A helical surface that mixes acidic and basic side chains with exposed nonpolar ones poses a double problem: a binder must cover the nonpolar groups while finding partners for the charges that it shields from water. Here the surface belonged to a bacterial ABM domain-containing protein, and the binder was a nanobody. None of these nanobodies was made or assayed, so all structures and binding effects are predictions.

Target sequence: MWRSDDGPILFRNTMRITDGHLEEFRDAVRRAVEFVEAHGPQLMVDVFVDEERMVAHSYQLYRDSDAIREHWQLSDPYIRGVMEHCAVESFEVHGDPDDDIRAGLRPMAEGGVPLTITGRTVGFARFV

Starting nanobody: QVQLQESGGGLVQAGGSLRLTCALSERLSGAYALGWFRQPPGKEREFVASLRWSDGSTHYTDSVKGRFTISRDNAENTLYLQMNSLKTEDTAVYYCAAKFGPFGYSAEDYNYWGQGTQVTVSS

Computed backbone of the complex, before any changes:
């Protein structure tokens, strides 16, 4: 159980899928998730698509800020591949990322994307 | 504590060469992109060159293409700018910089900066 201290960090990314790009978006996401499952640092990645609204939600759980930096470096071609078919509509961070991660996210917020960073009160994870 | 420290600036004759060095702290070895910027006398800071970590791709401002080369030594945690065929217009304070996230592409999106090194090109 975690209590407002060094616990994992959860990213929730809400993406607007580009009109006419649903198939390309699904394919790019599948390739990115397959790569990350094999090679990436995330504890969990889960992506959901609402086809009627053309919106996707990605949930990514990281052990710490080092894992986030590793993902950004390692997965860059795949991240860019997904972003060719969508735009970030909003971005939510749950936990306490370090100053480098906060700095790395700032350009997105300055570009007009709603960004929130909310600290943990309490939590745990149990995986079967 | 992110630290970048430039060196290698100085006075050089037009047509000459100079190599700038930027020592990076170990924490910066995880940066997303590294870059060189310059501030000419009485002007705003402007982009010179960048190097992306993931694929090693480089980008240059038009006025330095073919003359300047950005490179990195991963073992030494060092960024370089090789400047050849220098012109008086290249006179500026040169800064190295790093960004940690994939978002944004302008100077304002670089998160960490060195203090600068003066390059003066005399005719």

Residues are numbered sequentially along each chain, not by an antibody scheme. All changes were in the binder, and each mutant was built from, and compared with, the running best.

P102I+Y112N altered two CDR3 residues: Pro102, which rested against target Trp72, and Tyr112, which hydrogen-bonded to target Asp100. The mutant ranked lower than the starting design. It could not be placed reliably on the target, leaving the cause open, although losing proline may have loosened the loop.

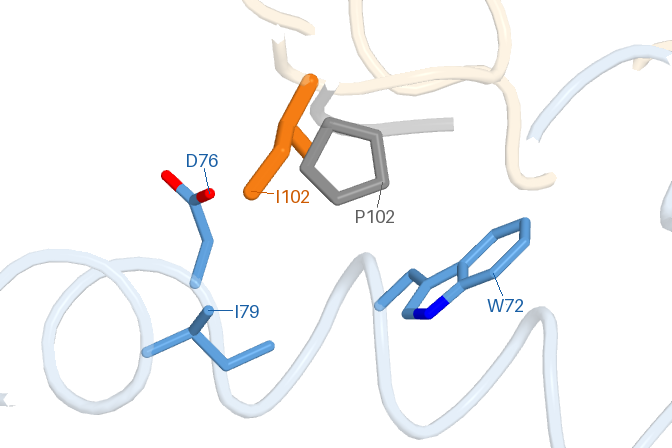
P102I, overlaid on the earlier design's pose, with the old side chain gray, the new one orange, and target Trp72, Asp76 and Ile79 blue. Dashes in these pictures mark polar contacts in a single prediction; the discussion ignores those that don't recur across predictions.

W53L+F100L replaced two aromatics, Trp53 of CDR2, lying against target Gln73, and Phe100 of CDR3, against target Arg69 and Asp100. This mutant ranked higher and became the running best. Leu53 only grazed Gln73, and Leu100 kept the contact with Asp100 alone. Large rings were apparently unnecessary beside these polar residues, though the contacts did not explain the gain.

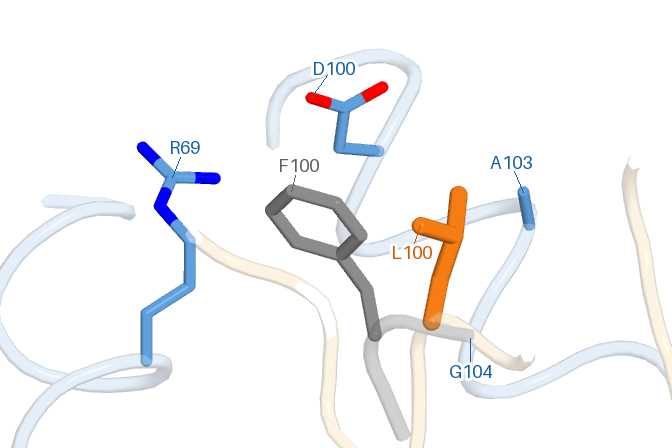
F100L beside target Arg69, Asp100, Ala103 and Gly104.

In R27W+D109L, the residues replaced were Arg27 of CDR1, salt-bridged to target Asp100, and Asp109 of CDR3, touching target Pro107. By the model, binding became far less likely. No dependable pose emerged, but tryptophan could not have supplied the charge that paired with Asp100.

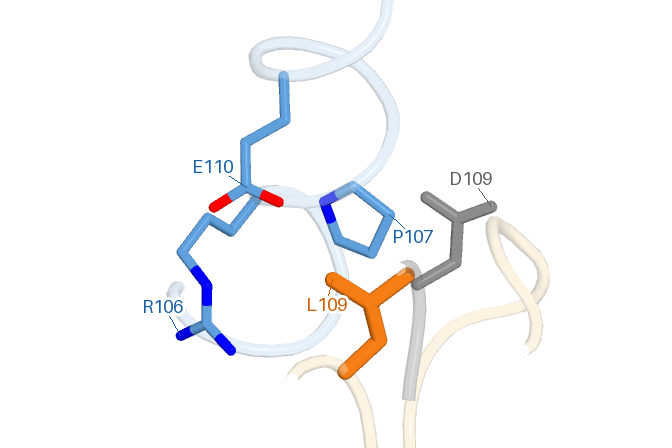
D109L near target Arg106, Pro107 and Glu110.

R27P+D109N changed the same partners of target Asp100 and Pro107, and ranked lower. Asn109 still met Pro107, whereas Pro27 made no lasting contact, which pointed to the lost salt bridge as the likelier cost.

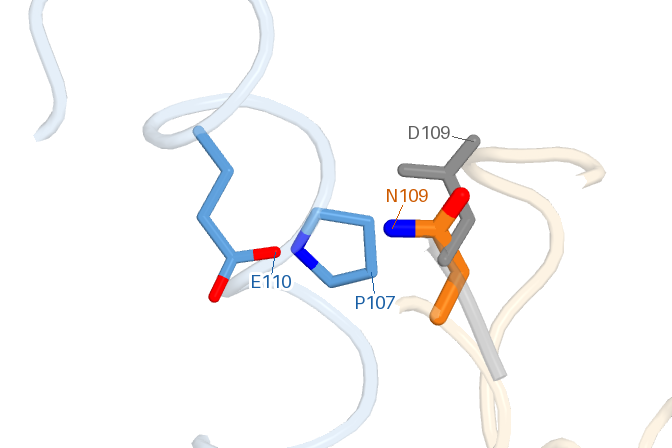
D109N with target Pro107 and Glu110.

S54G+Y112R removed Ser54 of CDR2, which touched target Gln73 and hydrogen-bonded to Asp76, and Tyr112, by then only brushing target Asp100. The mutant ranked far higher, and both changes were carried forward. Arg112 formed a salt bridge with Asp100, while Gly54 scarcely reached Gln73. Binder Tyr32 gained contact with target Trp72, and binder Asp55 lost its salt bridge to target Arg80. The new charge pair and the room left by glycine may both have helped.

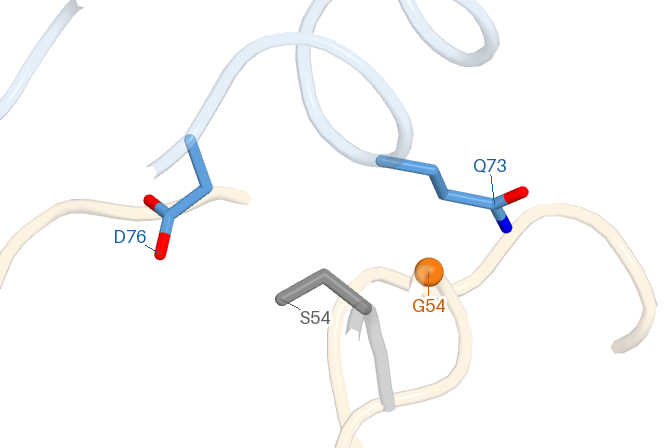
S54G beside target Gln73 and Asp76.

D109E+N111Q lengthened two CDR3 side chains: Asp109, against target Pro107, and Asn111, hydrogen-bonded to the backbone of target Ala103. The ranking was about the same, and the running best was retained. Both new residues kept their packing, but Gln111 lacked the hydrogen bond, suggesting that it was dispensable in this pairing.

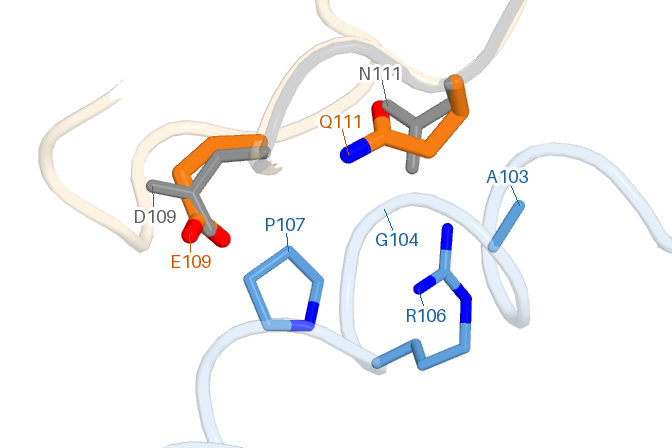
N111Q and D109E with target Ala103, Gly104, Arg106 and Pro107.

R52N+N111F replaced that asparagine again, along with Arg52 of CDR2, which formed a salt bridge to target Asp76 close to target Arg80. The model judged this mutant far less likely to bind. Its position was uncertain; giving up a charge pair while putting a bulky ring beside the target backbone was a plausible cause.

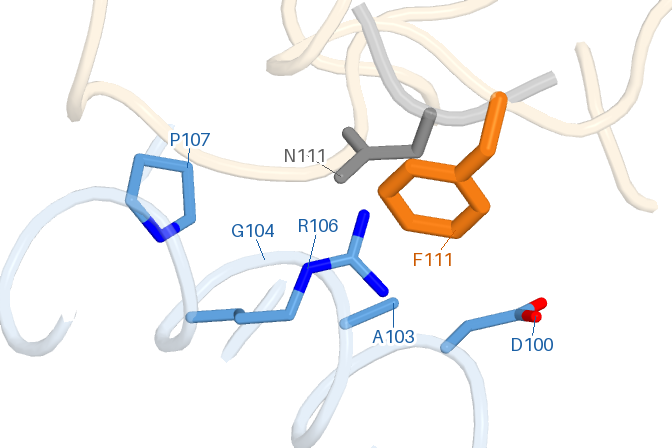
N111F among target Asp100, Ala103, Gly104, Arg106 and Pro107.

G54V+L100R put a branched side chain at Gly54, which skimmed target Gln73, and a positive charge at Leu100, which leaned on target Asp100. It ranked far lower. With no trustworthy pose, crowding at either position remained only a conjecture.

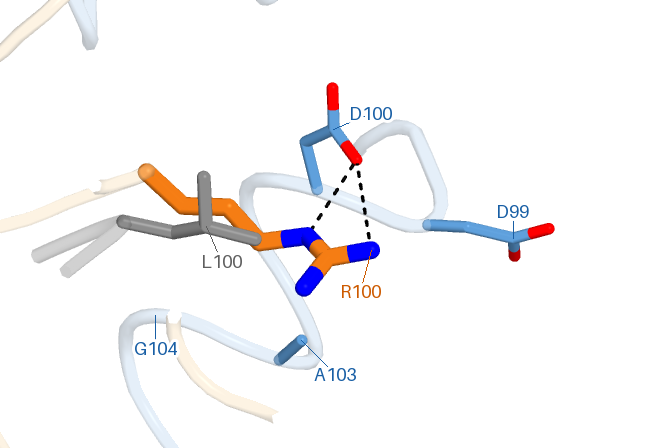
L100R near target Asp99, Asp100, Ala103 and Gly104.

With L53Q+P102S, polar residues replaced Leu53, in marginal contact with target Gln73, and Pro102, against target Trp72. Predicted binding was much less likely, and no reliable complex was obtained. Serine lacks both the rigidity of proline and its nonpolar ring, which probably suited the tryptophan, although L53Q may have contributed.

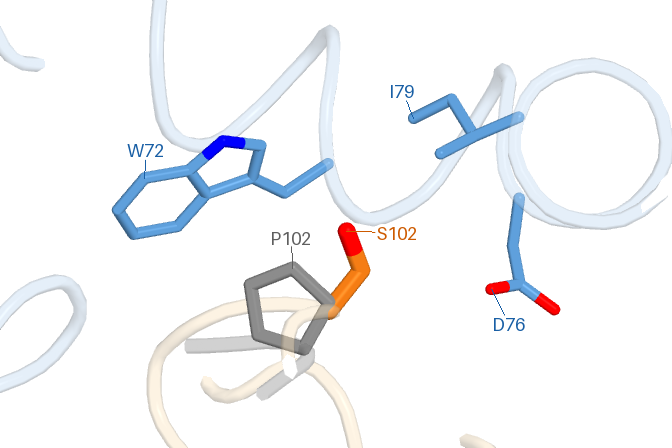
P102S beside target Trp72, Asp76 and Ile79.

L100F+F103I restored phenylalanine next to target Asp100 and replaced Phe103 of CDR3, which covered target Leu105 and Met108. The mutant ranked far below the running best. Phe100 additionally reached target Ala103, while Ile103 met target Pro107 and Met108 but not Leu105. Binder Tyr32 and Arg52 gained hydrogen bonds to target Gln73, but binder Ser29 lost its own, and Arg27 lost its salt bridge. The reshaped CDR3 seemed to have shifted the other loops.

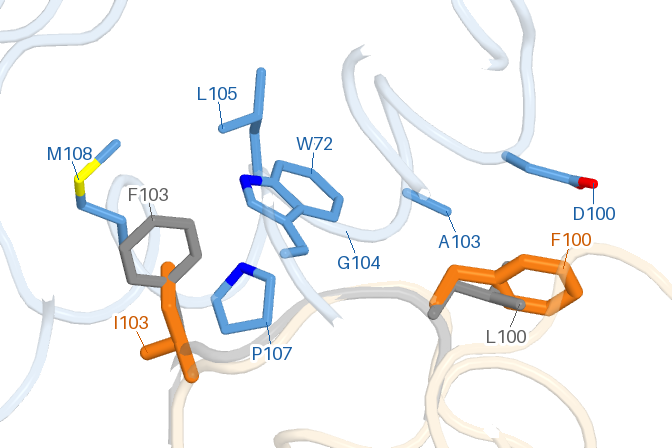
F103I and L100F with target Trp72, Asp100, Ala103, Leu105, Pro107 and Met108.

R52K+D109A exchanged the arginine that paired with target Asp76 and trimmed the aspartate touching target Pro107. By the model this mutant was more likely to bind, and it became the running best. Lys52 kept the salt bridge, still near target Arg80, and Ala109 kept the Pro107 contact. Alanine may have suited the nonpolar proline and removed a like charge near target Glu110, but the two changes were not separated.

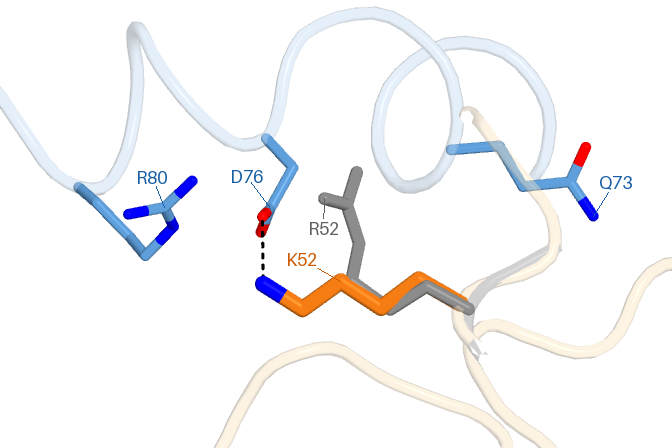
R52K beside target Gln73, Asp76 and Arg80.

S29G+G30L altered CDR1, where Ser29 made a backbone hydrogen bond to target Gln73 and Gly30 lightly touched target Arg69 and Gln73. It ranked lower. Leu30 settled against Arg69, but Gly29 lost the hydrogen bond, perhaps because moving the glycine changed the loop's preferred shape.

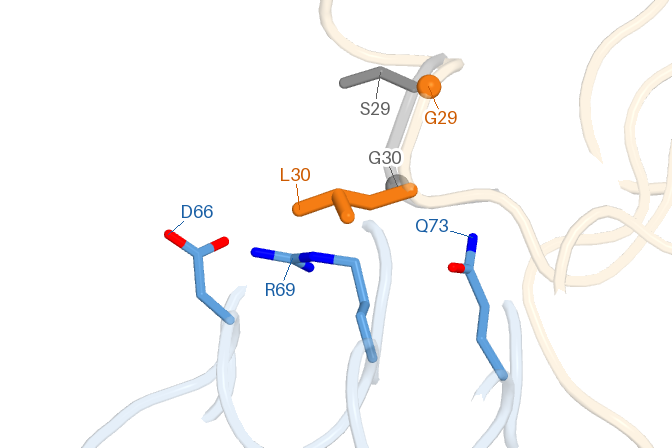
G30L and S29G near target Asp66, Arg69 and Gln73.

S29Y+L100K replaced the serine bonded to target Gln73 and the leucine against target Asp100. A far lower ranking followed. Tyr29 found no stable partner, and although Lys100 formed a salt bridge with Asp100, binder Arg27 lost its own. The lysine appeared to displace an existing charge pair instead of adding to it.

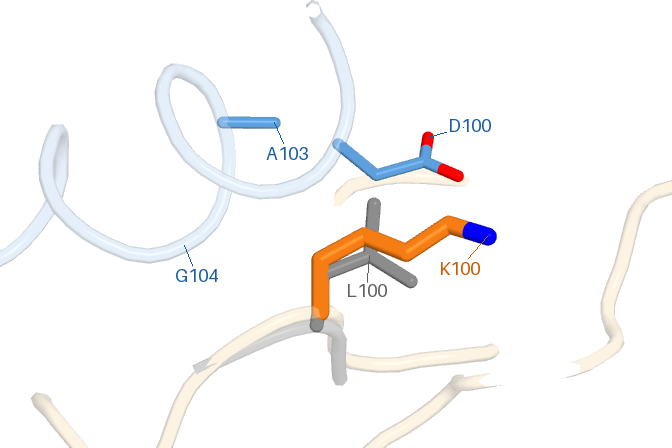
L100K with target Asp100, Ala103 and Gly104.

G30S+R112Y changed Gly30, at the fringe of target Arg69 and Gln73, and reverted Arg112, salt-bridged to target Asp100. The model rated binding less likely. Ser30 and Tyr112 made only glancing contacts, and binder Ser29 lost its hydrogen bond to Gln73. This was consistent with a benefit from charge at position 112, without isolating it.

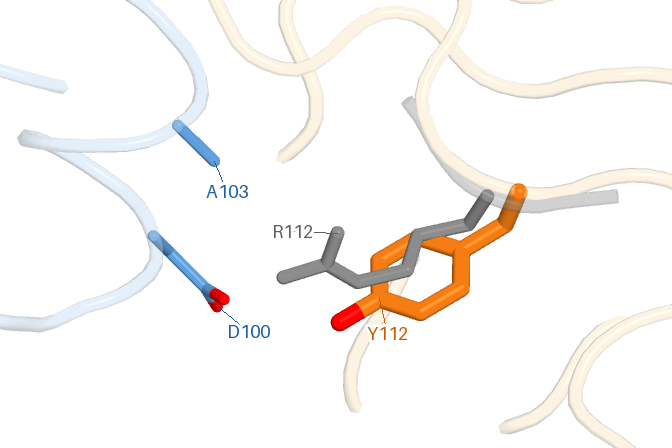
R112Y beside target Asp100 and Ala103.

S29R+L100V substituted Ser29, bonded to target Gln73, and Leu100, resting on target Asp100. This mutant ranked lower. Arg29 preserved the backbone hydrogen bond, and Val100 touched target Asp100 and Gly104, so the contacts offered no clear explanation.

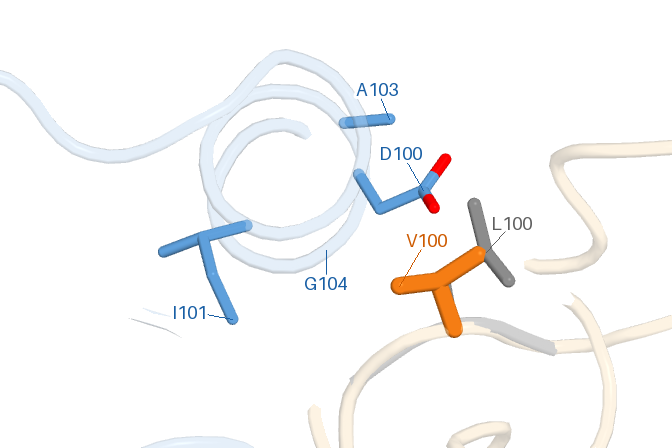
L100V among target Asp100, Ile101, Ala103 and Gly104.

G54K+L100I placed a long cation where glycine had grazed target Gln73, and swapped the leucine against target Asp100 for its isomer. Binding was far less likely, by the model. Lys54 reached target Gln73 and Leu74, Ile100 stayed on Asp100, and binder Tyr105 gained a hydrogen bond to target Arg80. These contacts did not account for the decline; loss of glycine's backbone freedom or the different branching of isoleucine might have.

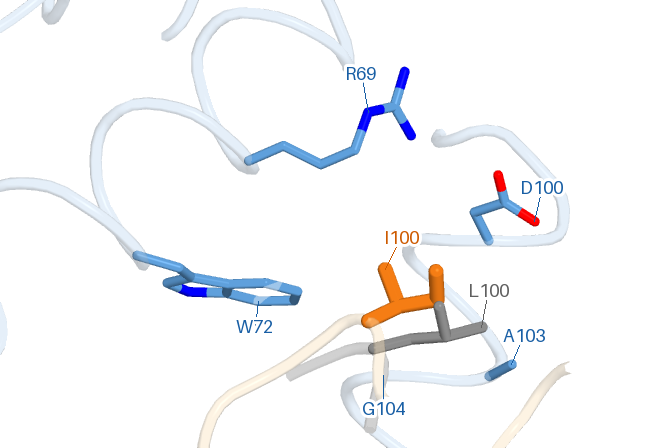
L100I with target Arg69, Trp72, Asp100, Ala103 and Gly104.

G54L+L100P varied the same neighbors of target Gln73 and Asp100, and ranked far lower. Leu54 lay against target Gln73 and Leu74, and Pro100 against target Asp100, Ala103 and Gly104. Binder Asn111 switched its hydrogen bond from Ala103 to Asp100, binder Arg27 lost its salt bridge, and Ala109 left target Pro107. Proline may have bent CDR3 out of register.

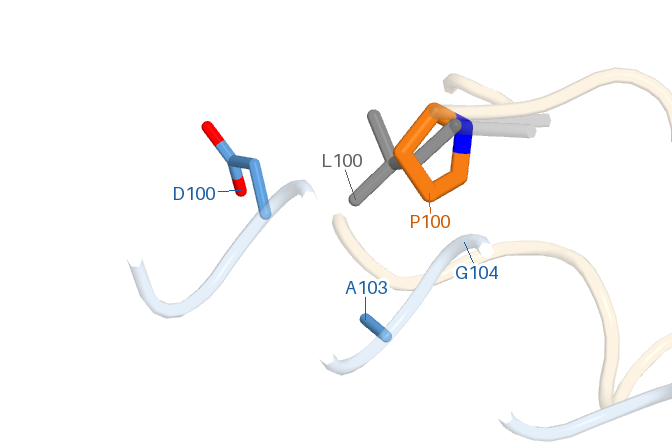
L100P near target Asp100, Ala103 and Gly104.

G54R+N111S replaced the glycine near target Gln73 and the asparagine bonded to the backbone of target Ala103. It ranked below the running best. Arg54 contacted target Gln73 and Pro77, Ser111 kept the backbone bond and added one to target Arg106, and binder Gly30 gained a backbone bond to Gln73. The extra contacts left the result unexplained, though it fitted a preference for glycine at position 54.

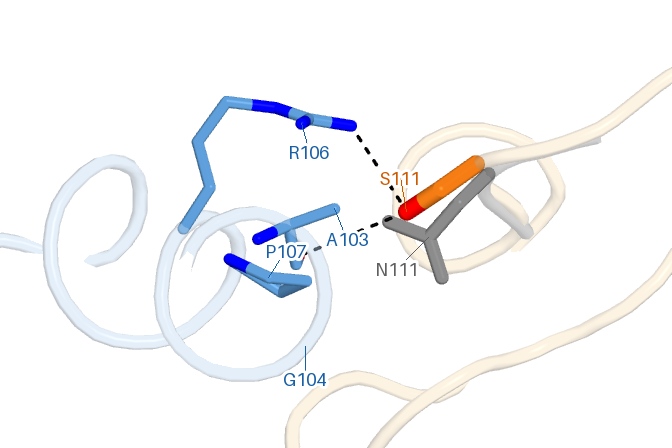
N111S beside target Ala103, Gly104, Arg106 and Pro107.

The best design overall carried R52K+W53L+S54G+F100L+D109A+Y112R. It ranked far higher than the starting nanobody, and its interface was predicted with confidence.

Final nanobody: QVQLQESGGGLVQAGGSLRLTCALSERLSGAYALGWFRQPPGKEREFVASLKLGDGSTHYTDSVKGRFTISRDNAENTLYLQMNSLKTEDTAVYYCAAKLGPFGYSAEAYNRWGQGTQVTVSS

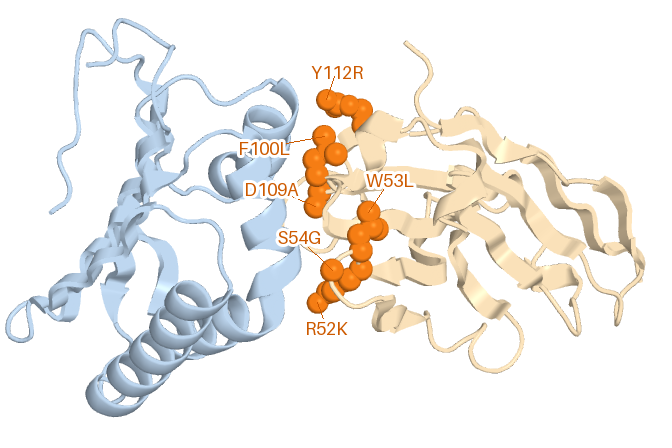
The whole final complex, with the target pale blue, the binder pale orange, and side chains that differ from the start as orange spheres.

The predictions favored a binder that met the target's aspartates with positive charges: Arg27 and Arg112 for target Asp100, and Lys52 for target Asp76, which also accepted a hydrogen bond from binder Tyr32. They favored rings over the nonpolar surface, with binder Tyr32 and Pro102 on target Trp72 and binder Phe103 across target Leu105, Pro107 and Met108. Alanine sufficed at binder position 109, and leucine at 53. Backbone hydrogen bonds from binder Ser29 and Ala31 held target Gln73, while binder Asn111 met target Ala103.

Because changes came in pairs, preferences at single positions remained inferences. Within that limit, the predictions favored keeping glycine at binder position 54 and leucine at 100. They disfavored removing the positive charges, replacing the rings at 102 and 103, and adding another cation at binder position 100, and they gave no dependable reward for extra contacts alone.